# Design review: a nanobody against a Chitinophagaceae Hpt domain

The surface this binder covers is helical, with a hydrophobic patch of methionine, isoleucine, leucine and phenylalanine side chains alongside polar and charged ones, including several lysines. It belongs to an Hpt domain-containing protein from a Chitinophagaceae bacterium, and the binder is a 122-residue nanobody (VHH).

Target sequence: MMGTLEKLYDLTMVETISGGDMGFITKMVQLFNDTMPKNLTDLQEALKAENWEMVGKHAHKMKSTIDSMGITALKDDIRAIEHGGKNKSNVESIPALVDNVANVLGQCISQLKKDFNL

Starting binder: QVQLVESGGGLVQAGGSLRLSCAASGSIFSDLVMGWYRQAPGKQRELVAVIIDEDMMFYADSVEGRSTISSDNAKNTVYLQLSSLKPEDTAVYYCNAFDLGEHPRGEHPIYWGQGTQVTVSS

Modelled complex:
Amino acid sequence: MMGTLEKLYDLTMVETISGGDMGFITKMVQLFNDTMPKNLTDLQEALKAENWEMVGKHAHKMKSTIDSMGITALKDDIRAIEHGGKNKSNVESIPALVDNVANVLGQCISQLKKDFNL
Amino acid sequence: QVQLVESGGGLVQAGGSLRLSCAASGSIFSDLVMGWYRQAPGKQRELVAVIIDEDMMFYADSVEGRSTISSDNAKNTVYLQLSSLKPEDTAVYYCNAFDLGEHPRGEHPIYWGQGTQVTVSS
Repeated sequence: MMGTLEKLYDLTMVETISGGDMGFITKMVQLFNDTMPKNLTDLQEALKAENWEMVGKHAHKMKSTIDSMGITALKDDIRAIEHGGKNKSNVESIPALVDNVANVLGQCISQLKKDFNL
Repeated sequence: QVQLVESGGGLVQAGGSLRLSCAASGSIFSDLVMGWYRQAPGKQRELVAVIIDEDMMFYADSVEGRSTISSDNAKNTVYLQLSSLKPEDTAVYYCNAFDLGEHPRGEHPIYWGQGTQVTVSS
């Protein structure tokens, strides 16, 4: 039985913001794809350095964009990373959470490239 | 409940500049995606600019190159700087916020300010 890849993003909020303007929606998707890899790298570098304050700050920034793009699979993980970094709590779980964020974002970026012919 | 208060509108000559301000209260400011829309007489409300974060700002084609959206977390305020104003920019400008914070029912409430008039004279 062949499995089906689920769509990892939901552009309902982006569509509401843009009033359905496809030019604007495409701009937002392009900027997401161009910016999130750097944000992820910054998060990963902060984690490697065990700079928990910066782990929290990078996760906080990424949270707004993840939510705006409707990437609900990461909703809890990005918040756990943010709170764990800011509070220096449960930090032993953060590496696995960041790995999952990286994996899901990579898949989401690939889906967006395909769906928007980027 | 988020409250949005716009200010900074007024009458300006063509070629002039204005800075619009929108102060937000009643929610965690960093959970808000804020933007500016405008509505000219007889026209539909249209997006002007939106800021998701300092790396994620978007502008309508009609104001690109002539506008800057920014935020000040310490003042819970979003700004729209408009320059090289044209009579076509005459409209009521509305501040808007999408609340991305956690809510019991998973909702993302949308809030609007009352608007501020910008009038650009020839």

All structures and outcomes here come from computation, not from experiment. Residues are numbered sequentially along each chain, without an antibody numbering scheme. Each round makes one edit to the current lead, which is the best design so far, and compares the two.

## Round 1: F58A

Swap in F58A and the nanobody ends up a stronger binder in the prediction. The CDR2 phenylalanine lies across the target's F24, K27, M28 and L31, whereas alanine reaches only F24. With the ring gone, binder I52 gains contact with target M28. One reading is that the ring crowds this hydrophobic patch, and removing it lets the rest of the loop settle closer. F58A is carried forward.

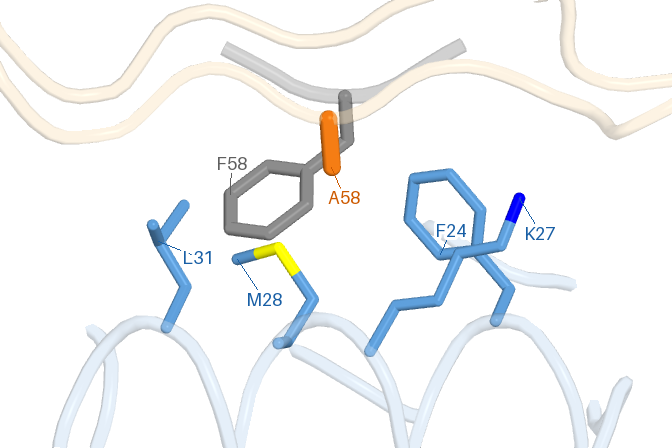
F58A beside target F24, K27, M28 and L31, with the old side chain in gray, the new one in orange and target residues in blue. Each close-up shows one of several predicted models, with close polar atoms joined by dashes; the description keeps to bonds found in a majority of the models.

## Round 2: S30R

According to the prediction, S30R makes the binder no better or worse at holding the target. The CDR1 serine only grazes target H60 and S64, while arginine rests against H60 and hydrogen bonds to it. That bond may not repay the cost of ordering a long, flexible side chain that water already solvates well. The current lead keeps its serine.

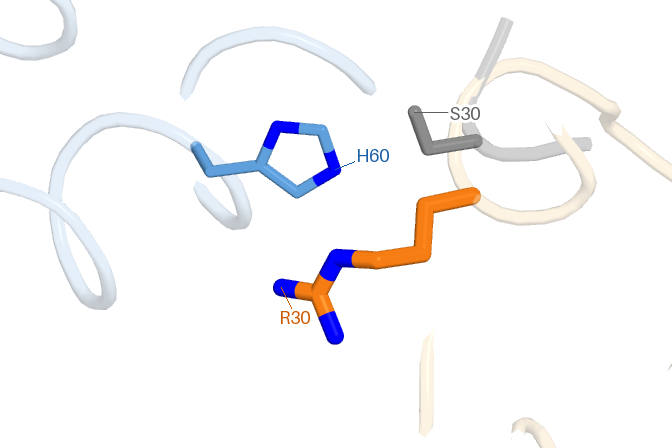
Close-up of S30R with target H60.

## Round 3: M34V

Bearing the M34V substitution, the binder is expected to bind the target with about the same strength. Neither side chain makes lasting contact with the target from this CDR1 position. In nanobodies it usually points into the domain's own core, which would explain the indifference. The edit is not kept.

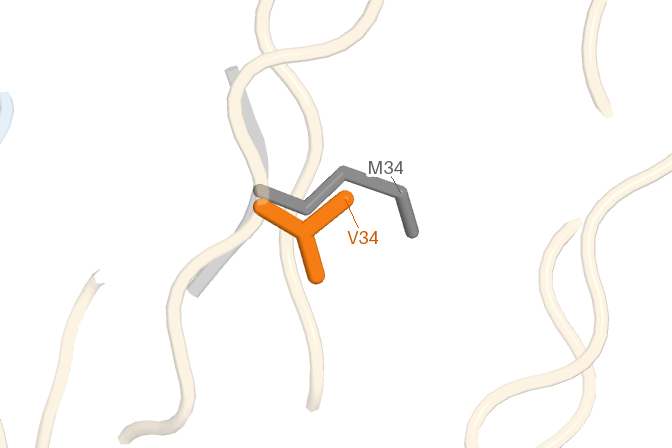
Close-up of M34V, with no target residue near enough to draw.

## Round 4: L100E

Against the current lead, the L100E variant loses on predicted affinity. The CDR3 leucine sits against target M13 and D67. Glutamate still touches M13 and adds hydrogen bonds to the side chain and backbone of target S68, but it brings a negative charge close to D67. Meanwhile binder V33 gains contact with M13 and binder H108 loses it. Repulsion between the carboxylates plausibly outweighs the new bonds, and leucine stays.

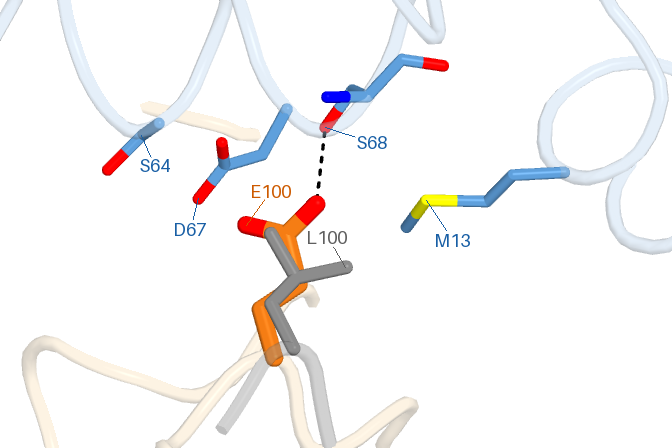
Close-up of L100E with target M13, S64, D67 and S68.

## Round 5: M56E

Assessed by prediction, M56E underperforms the current lead. The CDR2 methionine nestles against target L31, F32 and T65. Glutamate keeps L31, reaches target T35 and hydrogen bonds to target N39 and T65, but it gives up F32, and binder D53 loses its own hydrogen bond to T65. The likely trouble is that a charged group is costly to strip of water and replaces hydrophobic contact poorly. Methionine is retained.

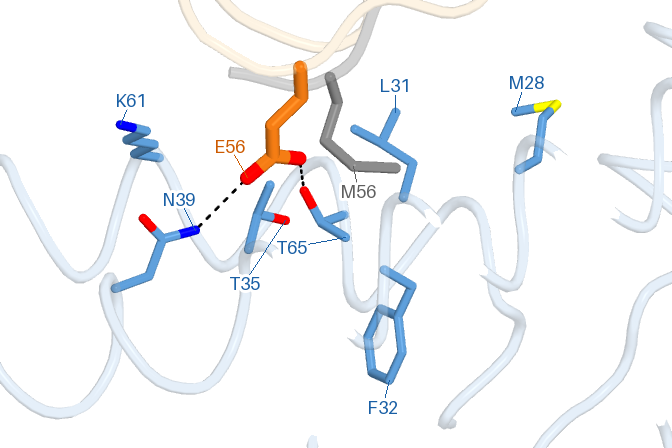
Close-up of M56E with target M28, L31, F32, T35, N39, K61 and T65.

## Round 6: A58Y

Here's my read on A58Y: probably a loss in predicted affinity. Where alanine touches only target F24, tyrosine spreads over F24, K27, M28 and L31 and hydrogen bonds to the M28 backbone. Binder I52, however, loses its contact with M28. Both aromatic residues at position 58 thus touch more of the target than alanine and fare worse, which suggests that a ring here obstructs a better fit for the loop. Alanine stays.

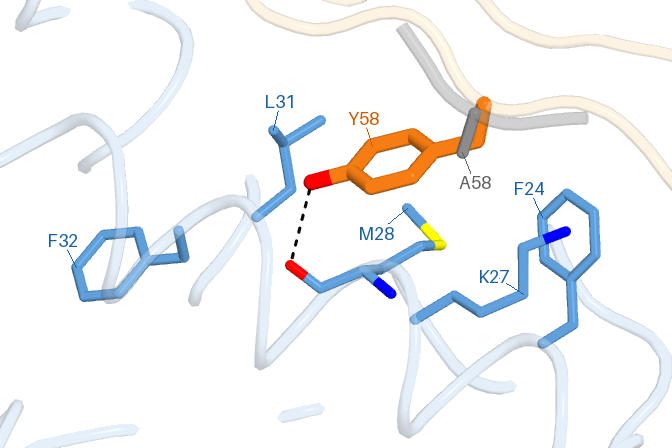
Close-up of A58Y with target F24, K27, M28, L31 and F32.

## Round 7: D55F

Swap in D55F and the model gives a weaker binder. The CDR2 aspartate lies against target K61 and forms a salt bridge with it. Phenylalanine can still lean on the lysine but offers no negative charge to pair with it. The lost salt bridge is the simplest explanation, and the current lead keeps D55.

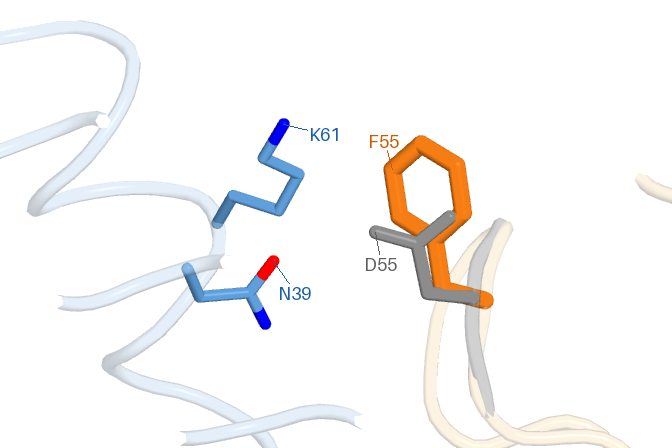
Close-up of D55F with target N39 and K61.

## Round 8: H108I

According to the prediction, H108I makes the binder better at holding the target. The CDR3 histidine rests on target M13, whereas isoleucine only brushes it, and binder V33 comes into contact with M13 instead. Valine may be a better nonpolar partner for the methionine. The same exchange accompanies the weaker L100E variant, though, so it does not guarantee a gain. H108I is carried forward, and the current lead is now F58A/H108I.

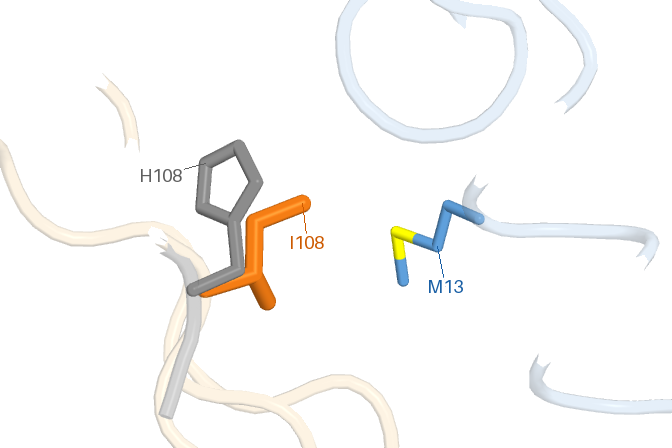
Close-up of H108I with target M13.

## Round 9: I28G

Bearing the I28G substitution, the binder holds the target with essentially unchanged predicted strength. This CDR1 position does not engage the target as either isoleucine or glycine. Glycine can loosen a loop, but any such effect does not show in the outcome. The current lead is unchanged.

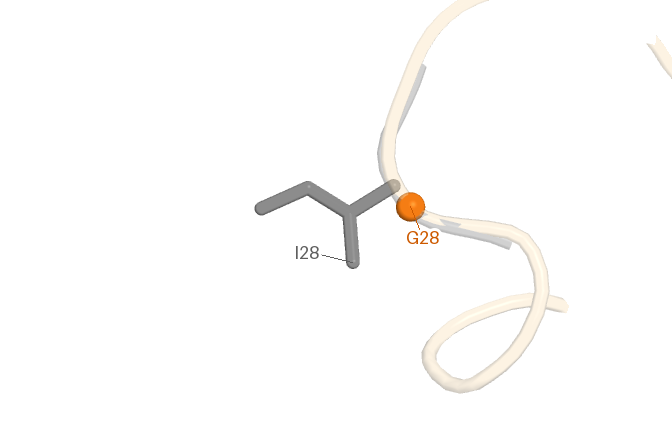
Close-up of I28G, with no target residue close enough to be shown.

## Round 10: F98V

Against the current lead, the F98V variant loses on computed affinity. The CDR3 phenylalanine covers target M13, T16 and I17, while valine reaches only M13. Binder V33 also loses M13, and binder D31 loses its salt bridge to target K63. The ring appears both to bury hydrophobic surface and to help hold CDR1 in position, so here, unlike at position 58, bulk seems useful. F98 stays.

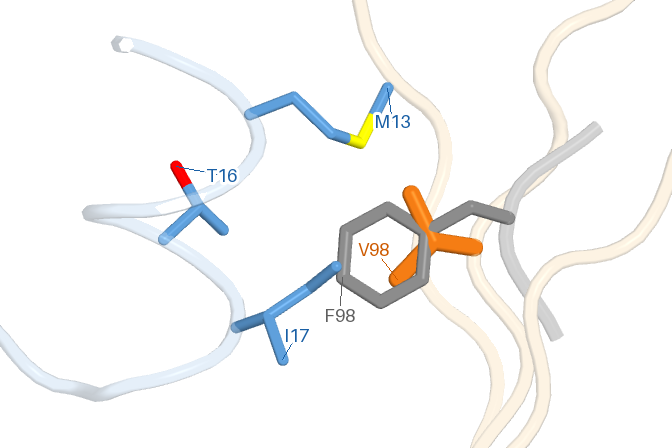
Close-up of F98V with target M13, T16 and I17.

## Round 11: D53I

Assessed in the model, D53I underperforms the current lead. The CDR2 aspartate lies against target K61 and hydrogen bonds to target T65. Isoleucine keeps the K61 contact and adds one with target S64, but its side chain cannot hydrogen bond. This polar stretch of the target seems to favor an acceptor over extra hydrocarbon. The edit is dropped.

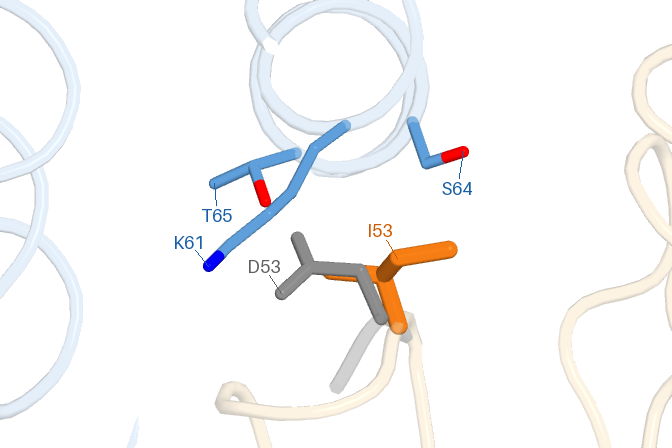
Close-up of D53I with target K61, S64 and T65.

## Round 12: M57K

Here's my read on M57K: probably no real difference in predicted affinity. Methionine and lysine alike only skim target L31. Although this CDR2 position sits between two that face the target, its side chain probably points mostly toward solvent, where a charge is easily accommodated. The current lead keeps M57.

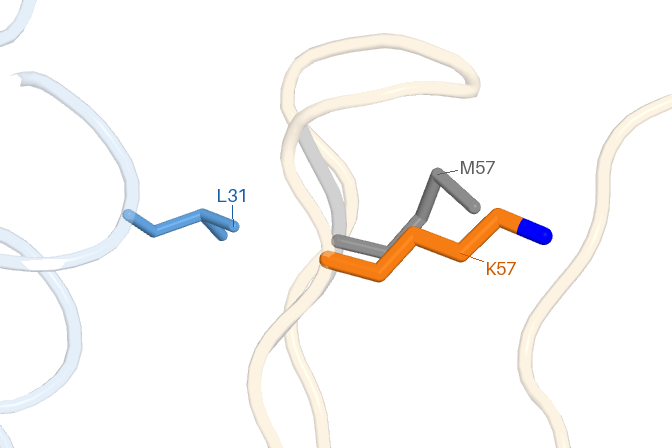
Close-up of M57K with target L31.

## Round 13: S30R

Swap in S30R, this time on the F58A/H108I background, and the design is predicted to bind much like the current lead. The CDR1 serine already rests against target H60 here, and arginine does the same without the hydrogen bond seen in round 2. On both backgrounds the longer, charged side chain brings no clear benefit. Serine stays.

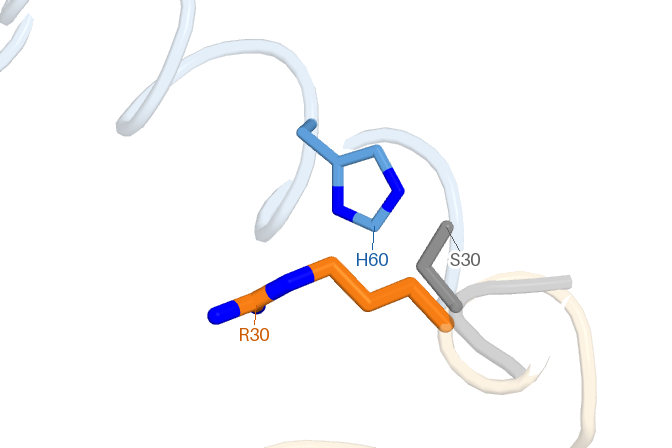
Close-up of S30R on the F58A/H108I background, with target H60.

## Round 14: V50L

According to the prediction, V50L leaves the binder no better or worse at holding the target. The CDR2 valine contacts target I17 and F24. Leucine keeps both and extends to target M28, but binder I52 loses M28 in turn. Elsewhere, the backbone of binder S30 gains a hydrogen bond to target H60, and binder E54 no longer lies against target K61. The gains and losses appear to cancel, and valine remains.

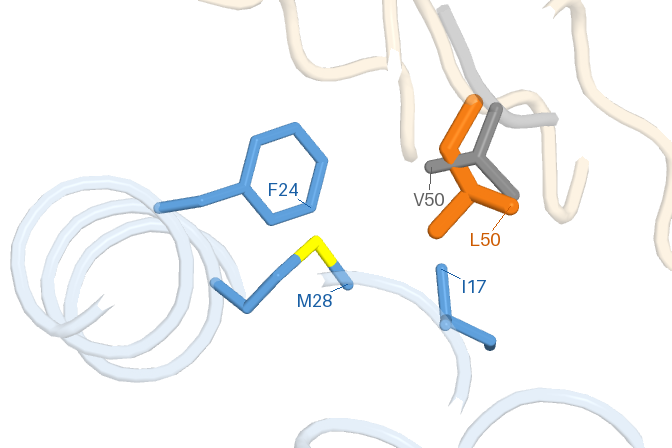
Close-up of V50L with target I17, F24 and M28.

## Round 15: M56N

Bearing the M56N substitution, the binder is predicted to bind the target less strongly. Asparagine touches and hydrogen bonds to target T35, abandoning methionine's contacts with target L31, F32 and T65. Binder V50 gains target M28, but binder D53 loses its bond to T65 and binder E54 eases away from target K61.

Asparagine is neutral, so charge alone cannot account for both failures at this CDR2 position. Each polar replacement loses F32 and disturbs D53, suggesting that methionine's hydrophobic reach anchors the loop. M56 is kept.

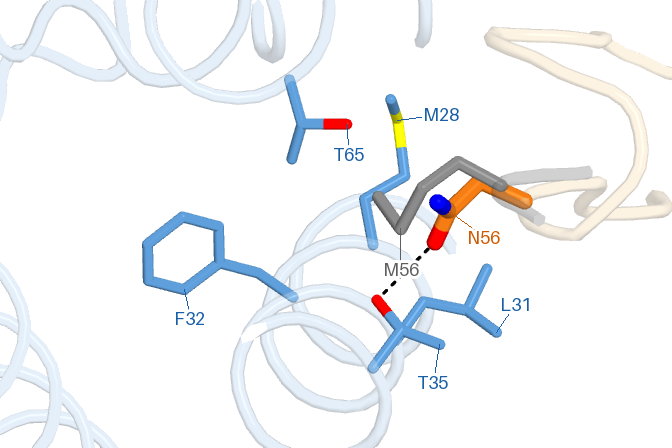
Close-up of M56N with target M28, L31, F32, T35 and T65.

## Round 16: Y59M

Against the current lead, the Y59M variant ties on predicted affinity. This CDR2 residue hydrogen bonds to target K27 through its own backbone, and methionine preserves that bond. A main-chain contact can survive a change of side chain as long as the backbone stays in place, which fits the result. Tyrosine is retained.

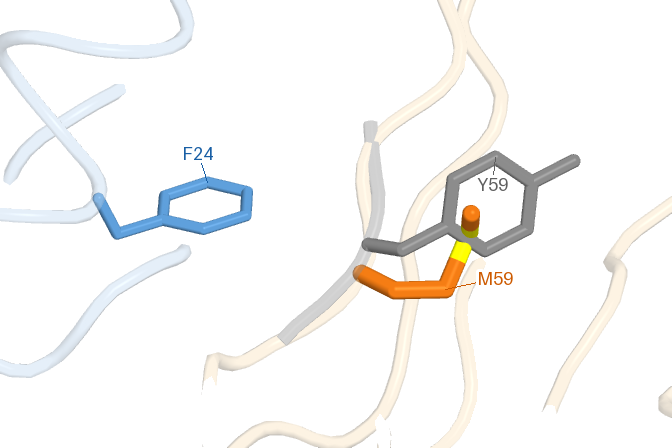
Close-up of Y59M with target F24.

## Round 17: D55K

Assessed computationally, D55K underperforms the current lead. On this background, the CDR2 aspartate hydrogen bonds to target N39 as well as lying against target K61 and forming the salt bridge. Lysine makes no lasting contact with the target. It removes the partner for K61 and may also be pushed away by the like charge. Aspartate stays.

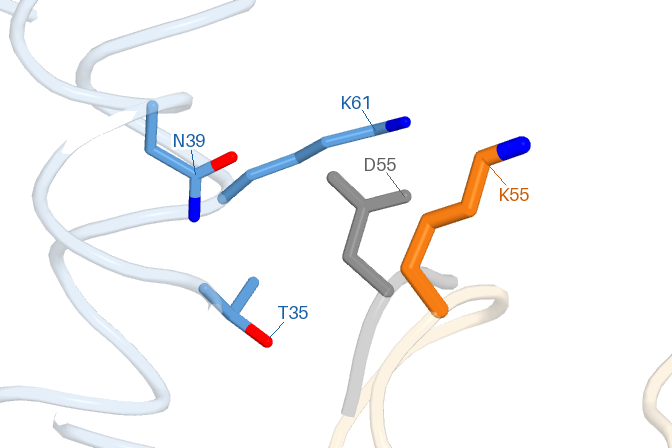
Close-up of D55K with target T35, N39 and K61.

## Round 18: D55A

Here's my read on D55A: probably a loss in modelled affinity. Alanine gives up the aspartate's interactions with target N39 and K61 and makes only glancing contact with target L31 and T35. Binder E54 also stops lying against K61. Aromatic, positive and small replacements all fall short, so the shared cause is likely the missing carboxylate rather than bulk or repulsion. The edit is not kept.

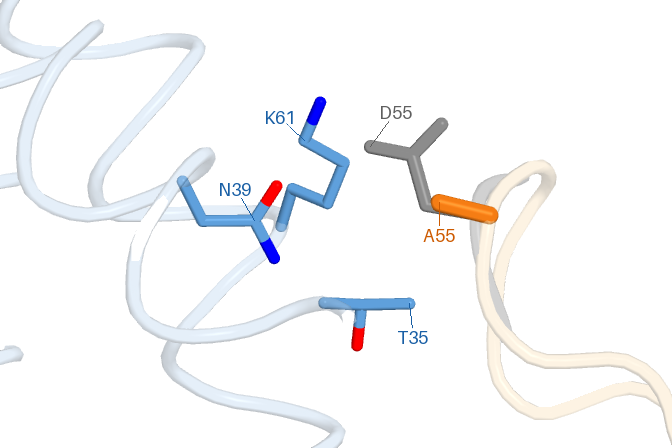
Close-up of D55A with target T35, N39 and K61.

## Round 19: I52H

Swap in I52H and the nanobody ends up a far weaker binder in the prediction. The CDR2 isoleucine spans target M28, S64 and S68. Histidine retains only S68, to which it hydrogen bonds. Binder D53 also loses its bond to target T65, and binder E54 loses close contact with target K61. A flat, polar ring seems to fit badly in the space that the branched hydrocarbon fills, unsettling the neighboring residues too. Isoleucine stays.

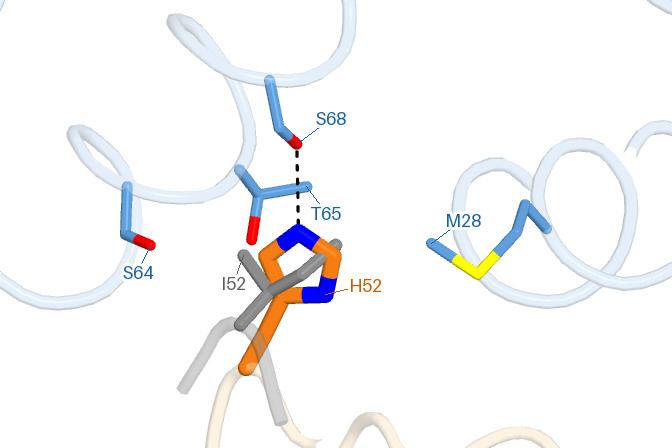
Close-up of I52H with target M28, S64, T65 and S68.

## The final design

The best design is F58A/H108I. It is predicted to bind better than the starting nanobody, and its interface is modelled with confidence.

Final binder: QVQLVESGGGLVQAGGSLRLSCAASGSIFSDLVMGWYRQAPGKQRELVAVIIDEDMMAYADSVEGRSTISSDNAKNTVYLQLSSLKPEDTAVYYCNAFDLGEHPRGEIPIYWGQGTQVTVSS

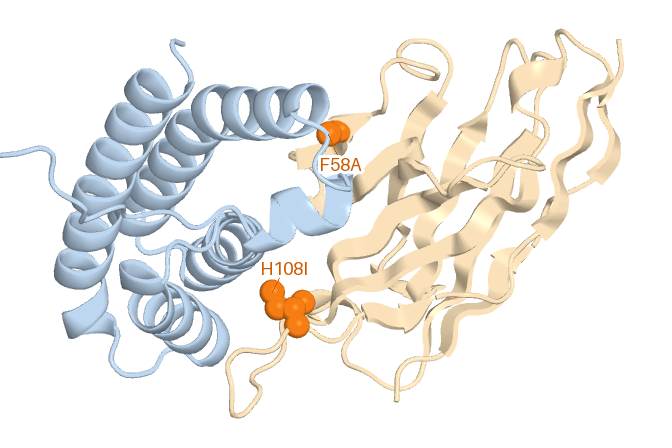
The whole final complex, with the target in pale blue, the binder in pale orange and the side chains changed from the start as orange spheres.

## What this target wants from a binder

The predictions favor well-fitted hydrophobic side chains at binder positions 52, 56 and 98. Isoleucine at 52 meets target M28, S64 and S68, and replacing it with histidine causes the largest predicted loss. Methionine at 56 reaches target L31 and F32, and phenylalanine at 98 covers target M13, T16 and I17. Around these, the models prefer alanine to an aromatic ring at 58, isoleucine to histidine at 108, and leucine to glutamate at 100.

On the polar side, the predictions favor aspartate at binder 55, paired with target K61 and N39, and aspartate at binder 53, bonded to target T65. The final model also has salt bridges from binder D31 to target K63, from binder E54 to target K61, and from binder D61 and E64 to target K27. Framework residues Y37 and L47 of the binder meet target I17. None of these six positions is edited, so their individual worth is untested. The edits tried at binder 28, 30, 34, 50, 57 and 59 make little predicted difference.

The models argue against an acid near target D67, polar residues at binder 52 or 56, a small side chain at 98, and removal of the carboxylates at 53 or 55. They also argue against judging an edit by its own new contacts: hydrogen bonds gained at 52, 56, 58 and 100 all come with weaker predicted binding, and in each case another binder residue loses a contact.